# Designing a nanobody against HypA

Our target is the hydrogenase maturation factor HypA from Lolliginicoccus.

Target sequence: MHELAITESIVDAVCEHAAGRRVRSVQVEIGALCAVVPDAMHFCFDLATAGTIADGAALDLDIITARARCKACDREFVLVDMILLCDCGSADVDVITGREMCIKSMKVG

Starting nanobody, numbered sequentially along the chain: DVQLQESGGGLVQAGGSLRLSCAASGSTSSISSMGWWRQAPGKEREFVARIFIGGLWLLADSVKGRFTISIDSAENTLALQMNRLKPEDTAVYYCFAESRREYWGQGTQVTVSS

Backbone model:
């Protein structure tokens, strides 16, 4: 399951960064292009934390809107359907946001 | 036995940009994360950024929106892109790698003048 693999990575990372301190909460930014289902993320996170120093920790998900910039016309636009195509007809676009996998904060103690 | 070599430090005016690099060599297959810490004169060493195997990253609050951390796995090179630099970013920046033990680089000086 896509969400299980991501949440296992989050738990491994927060436990490593916590260095033995109990993890109380984790705030994570996930880009919309990662295509996660929030309810599945919360379910998988609860499974992945069981028996670790993050057991019982709260997960706060921020889904980051995907945005791109067209290299042909220099317009910035929102990606709502994962199609990397500008209204001008160019597919030469740079993704600005929407691919994040970032631990924004964590509370320990 | 991981060796870390920083580069890219220097003098830059406030508002400017720098890109720090850290090349990892030796027994790199067991590295679980890499990152950057910094120490300004008379201050404690402070966390800047960390990136984990799998692509997750974490930034200190003071650099969010300005710094970007990345890793080129083909070249085992960690990068820190520093934009909109401020005088308070002046410090020695240390590359860090977590493996079976902690490994540290020698540090590279970043100086931001007003």
């Amino acid at each position: 399951m896509h969400e299980l693999a991501i949440t296992e990575s989050i738990v491994d990372a927060v436990c490593e960064h916590a260095a033995g301190r109990r993890v109380r909460s984790v705030q994570v930014e996930i880009g919309a292009l990662c295509a996660v289902v929030p309810d599945a993320m919360h379910f998988c996170f609860d499974l992945a934390t069981a028996g670790t120093i993050a057991d019982g920790a709260a997960l706060d998900l921020d889904i980051i809107t995907a945005r791109a910039r067209c290299k042909a016309c220099d317009r910035e636009f929102v990606l709502v359907d994962m199609i990397l195509l500008c209204d001008c007809g160019s597919a030469d676009v740079d993704v600005i946001t929407g691919r994040e996998m970032c631990i924004k904060s964590m509370k320990v103690g | 036995d991981v060796q870390l070599q920083e580069s890219g430090g220097g003098l830059v005016q406030a508002g400017g940009s720098l890109r720090l690099s850290c090349a990892a060599s030796g027994s790199t297959s067991s590295i679980s994360s890499m990152g950057w810490w910094r120490q300004a004169p008379g201050k404690e060493r402070e966390f800047v950024a960390r990136i984990f195997i799998g692509g997750l990253w974490l930034l200190a609050d003071s650099v969010k929106g300005r710094f970007t951390i990345s890793i080129d796995s083909a070249e085992n090179t960690l990068a820190l892109q520093m934009n909109r630099l401020k005088p308070e970013d002046t410090a020695v920046y240390y590359c860090f790698a977590e493996s079976r033990r902690e490994y540290w680089g020698q540090g590279t000086q970043v100086t931001v003048s007003s």

Whenever we speak of a structure or an effect on binding, we mean something computed, not measured.

## 1. L58V and S99A

We begin with L58V in the nanobody's CDR2 and S99A in CDR3, and predicted affinity decreases from our baseline, the starting design. L58 rests against the target's H17 and I103, while S99 has no consistent partner. The candidate cannot be placed reliably on HypA, and we can't yet separate the changes.

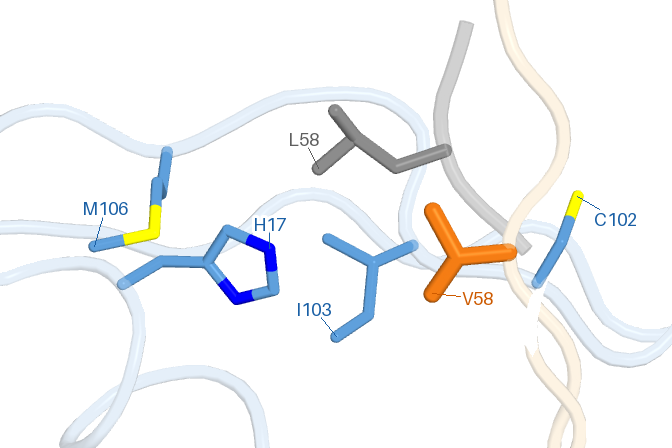
L58V near the target's H17 and I103, with the old side chain gray, the new one orange and target residues blue. These views use one predicted model apiece and draw its polar contacts as dashes; a bond that most other predictions lack is treated as absent in the text.

## 2. R50Y and E98Y

With R50Y in CDR2 and E98Y in CDR3, predicted binding is far weaker. In the baseline, R50 forms a salt bridge with the target's E16 and a hydrogen bond to H17, while E98 sits near E16, like charge against like. The candidate's position is uncertain. Losing the salt bridge is a plausible cause, though either tyrosine could contribute.

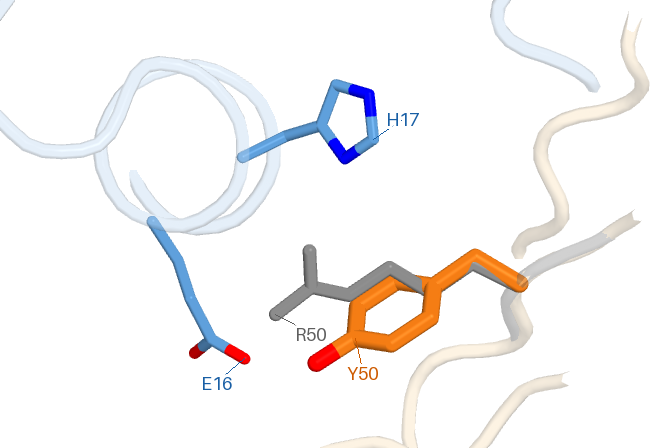
R50Y laid onto the baseline pose, beside the target's E16 and H17.

## 3. L58V

Now take L58V alone: predicted affinity decreases, so this change hurts even without S99A. We have no dependable model of the complex, but valine is a carbon shorter and may not span the target's H17 and I103 as leucine does.

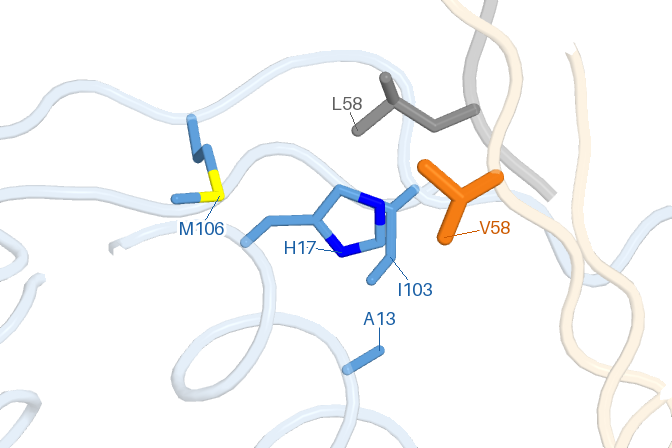
L58V with the target's A13, H17 and I103.

## 4. W57T

W57T, in CDR2, gives weaker predicted binding. The tryptophan lies against the target's E100, M101 and C102, and its backbone hydrogen-bonds to the backbone of M101 and I103, as neighbouring strands do. No clear binding mode emerges with threonine. Perhaps this baseline needs the large ring's packing.

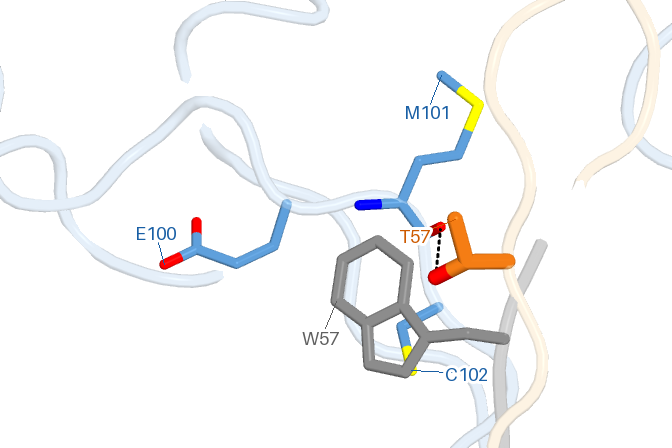
W57T beside the target's E100, M101 and C102.

## 5. S33T

Over in CDR1, S33T decreases predicted affinity. S33 hydrogen-bonds to the target's E16, and threonine keeps the hydroxyl. Its extra methyl might disturb the geometry, but without a trustworthy placement, the contacts don't explain the loss.

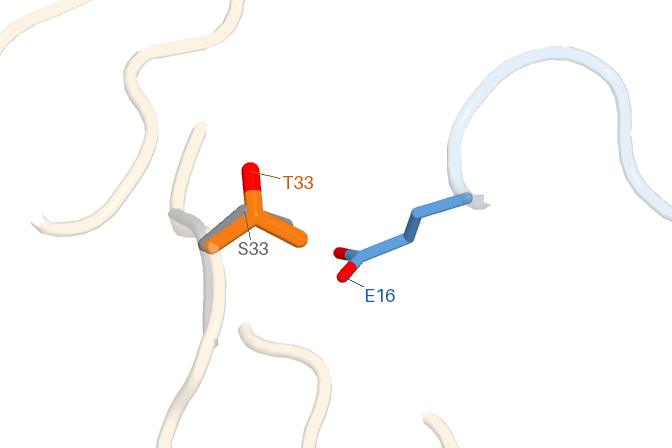
S33T laid onto the baseline pose, next to the target's E16.

## 6. R50K

What about R50K? Predicted binding is weaker, and the model is unsure where the nanobody sits. Lysine keeps the positive charge, so charge alone seems insufficient. Arginine's broad, flat tip may be what lets it engage the target's E16 and H17 together.

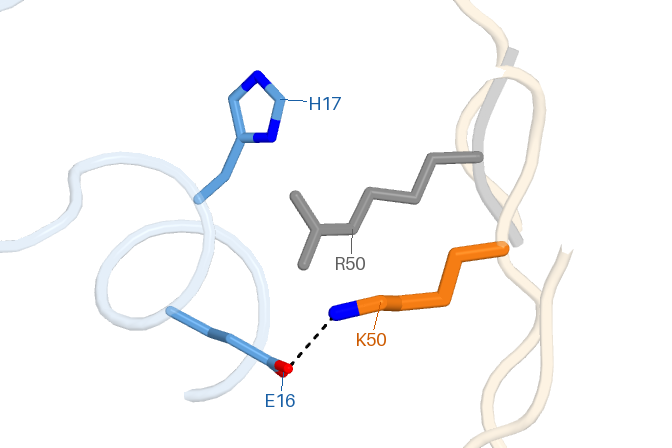
R50K with the target's E16 and H17.

## 7. G55T and L58W

When we pair G55T with L58W, both in CDR2, predicted affinity decreases sharply, and the pose is unresolved. G55 only grazes the target's M101, whereas L58 packs against H17 and I103. Threonine could strain the loop, or tryptophan could crowd its neighbours; we can't tell which. Our baseline remains the starting design.

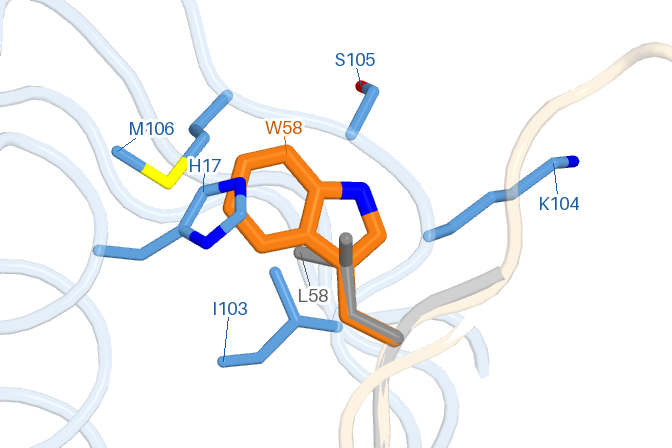
L58W laid onto the baseline pose, near the target's H17, I103 and M106.

## 8. F52Y

F52Y adds a hydroxyl in CDR2, and predicted binding is far stronger. Phenylalanine lay against A13 and E16 on the target's helix. Tyrosine sits against S9, D12 and A13, and hydrogen-bonds to D12.

Notice that the surroundings shift too. The nanobody's R50 gains a salt bridge with the target's D12, and its L56 picks up C102 and I103. Meanwhile, the hydrogen bonds from S32 and S33 to the target's E16 disappear, as does the one from R50 to H17. The hydroxyl seems to settle CDR2 into a better fit. This becomes our baseline.

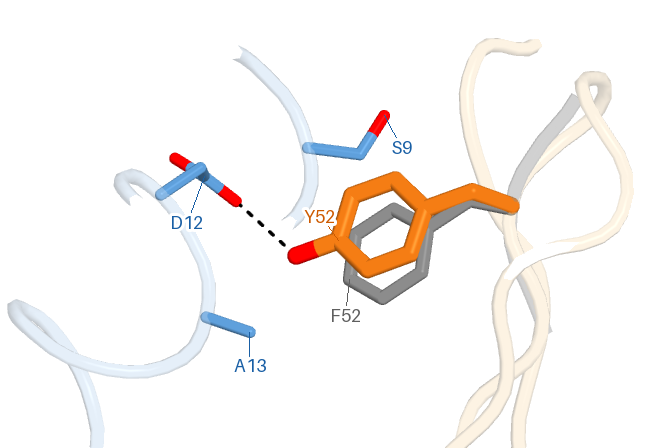
F52Y with the target's S9, D12 and A13, the old binder laid onto the new pose.

## 9. L58V

On this baseline, L58V makes predicted binding much weaker. Here leucine touches the target's A13 and I103, and valine reaches only I103. The nanobody's E98 also loses its unfavourable approach to the target's E16, but that apparently can't compensate. Again, valine looks too short to bridge helix and strand.

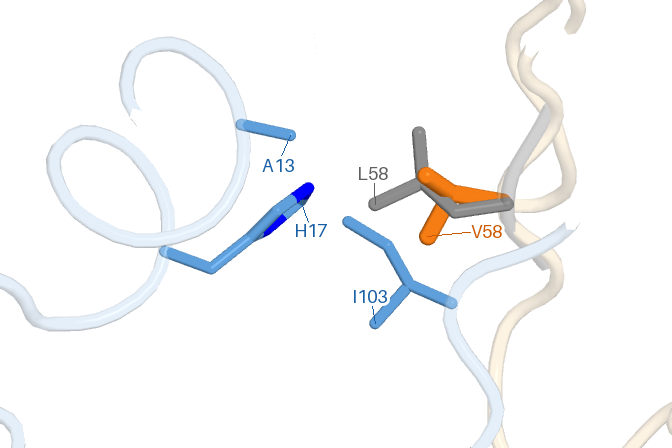
L58V among the target's A13, H17 and I103.

## 10. G54T and W57T

Next we combine G54T and W57T in CDR2, and predicted affinity increases. G54 merely brushed the target's M101, whereas T54 packs against A5 and I6 and hydrogen-bonds to S9. T57 gives up tryptophan's packing on the target's M101 and C102, but keeps the backbone pairing and adds a hydrogen bond to M101's backbone. The nanobody's L58 slips off the target's A13.

It's tempting to credit T54, since W57T alone lowered predicted affinity. But that was on a different baseline, so neither change is isolated. We carry both forward.

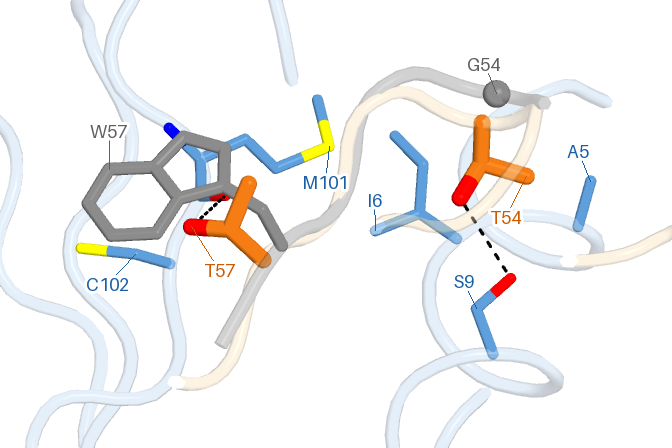
G54T and W57T with the target's A5, I6, S9, M101 and C102.

## 11. L56W

L56W brings a large decrease in predicted affinity. Look at what this CDR2 leucine touches: S9 and I10 on the target's helix, and M101, C102 and I103 on its strand. The candidate has no convincing pose, and tryptophan is probably too bulky for that space.

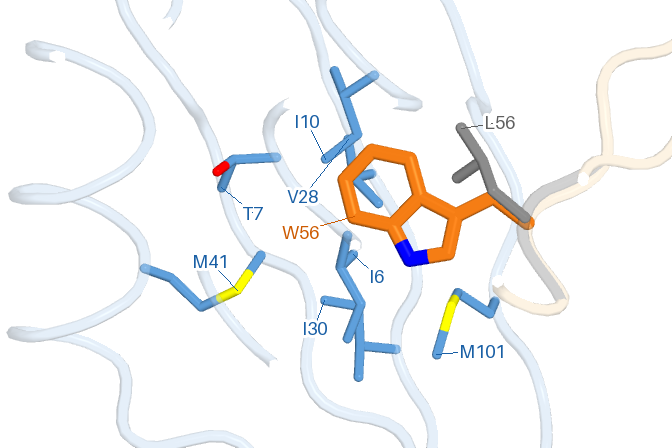
L56W laid onto the baseline pose, among target residues including I6, I10, V28 and M101.

## 12. L56R

With L56R, predicted binding is also far weaker, and the placement is again uncertain. Arginine would put a long, charged side chain among the target's largely nonpolar I10, M101 and I103. Both replacements suggest a site that suits something compact and hydrophobic.

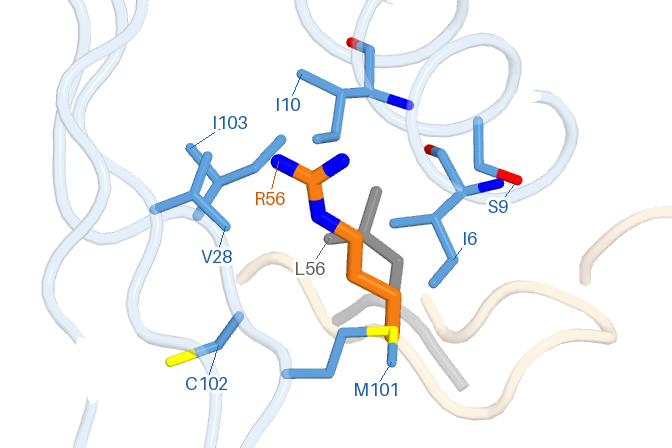
L56R laid onto the baseline pose, near the target's I10, M101 and I103.

## 13. Y52H and E98N

Put Y52H together with E98N, and predicted affinity decreases steeply. Histidine still contacts the target's S9, D12 and A13, but lacks tyrosine's hydrogen bonds to D12 and the A13 backbone. N98 trades repulsion from the target's E16 for a hydrogen bond, which looks helpful. So we suspect the histidine, though it isn't tested alone.

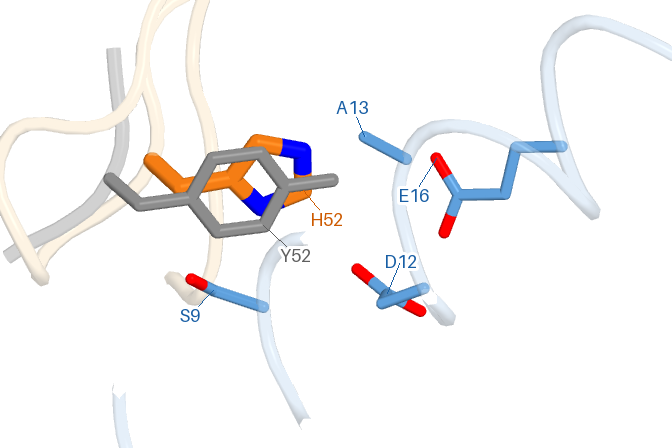
Y52H beside the target's S9, D12, A13 and E16.

## 14. G55R

For G55R, predicted binding is much weaker. Like glycine, arginine hardly touches the target's M101, so the contacts offer no explanation. The loop may need a backbone shape that glycine adopts more easily than other residues.

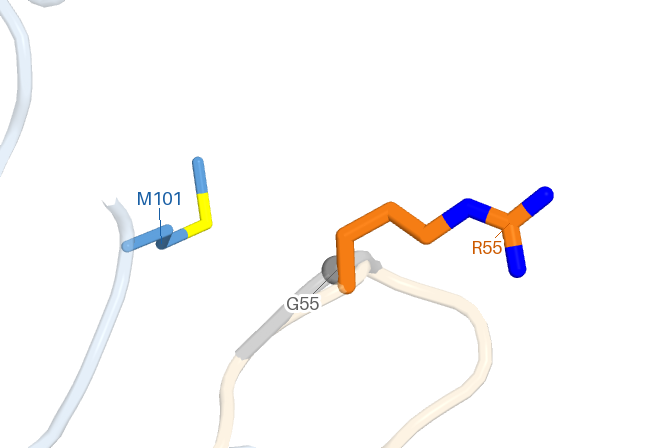
G55R next to the target's M101.

## 15. Y52H and G55T

Y52H with G55T decreases predicted affinity greatly, and no reliable complex emerges. The candidate removes both the hydroxyl that bonds to the target's D12 and the flexible glycine near its M101. Either loss could matter, so we keep the baseline from candidate 10.

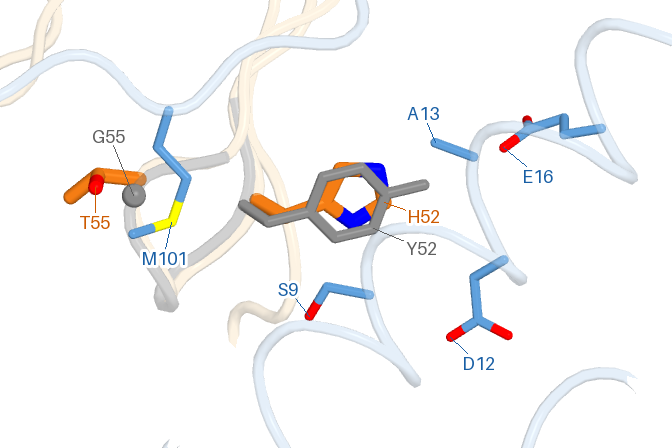
Y52H and G55T laid onto the baseline pose, with the target's D12, A13 and M101.

## 16. E98K

E98K reverses a charge in CDR3, and predicted binding is stronger. Glutamate sat close to the target's negative E16, while lysine makes no lasting contact with HypA. The gain therefore probably comes from relieving repulsion. We keep this change.

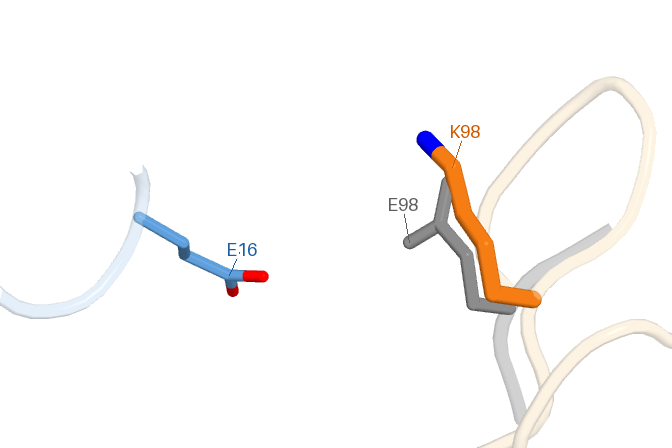
E98K and the target's E16.

## What HypA asks of a binder

Our best design carries F52Y, G54T, W57T and E98K. Its predicted binding is far stronger than the starting design's, and its interface is modelled with confidence.

Final sequence: DVQLQESGGGLVQAGGSLRLSCAASGSTSSISSMGWWRQAPGKEREFVARIYITGLTLLADSVKGRFTISIDSAENTLALQMNRLKPEDTAVYYCFAKSRREYWGQGTQVTVSS

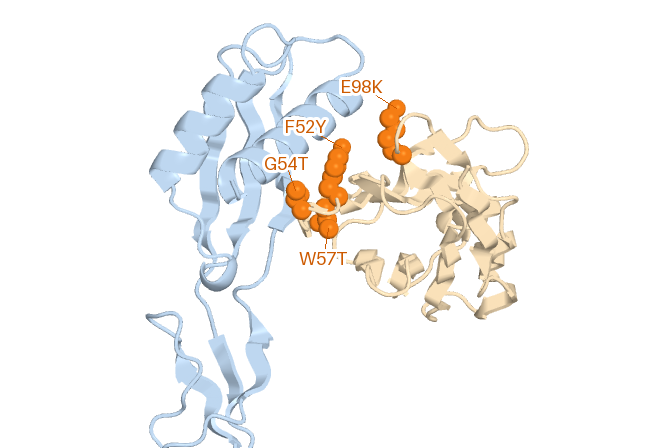
The final complex, with HypA pale blue, the nanobody pale orange and the changed side chains as orange spheres.

The predictions favor an interface carried by CDR2, spanning the target's helix and a neighbouring strand. Along the helix, they favor arginine at nanobody position 50, making salt bridges to D12 and E16, and tyrosine at 52, hydrogen-bonding to D12 and the A13 backbone. Threonine at 54 reaches the target's A5, I6 and S9, though its support comes only together with T57.

Between helix and strand, the models prefer leucine at nanobody positions 56 and 58, while position 57 pairs its backbone with the target's M101 and I103. The framework helps at the edges, with F47 against the target's H17 and K64 bonding to the backbone of its K104.

And what should we avoid in the nanobody? The predictions argue against bulk or charge at 56, a shorter side chain at 58, and replacing R50 or G55. They also disfavor glutamate at 98, near the target's E16. The nanobody's E102 sits close to that same residue in the final model, and changing it remains untested.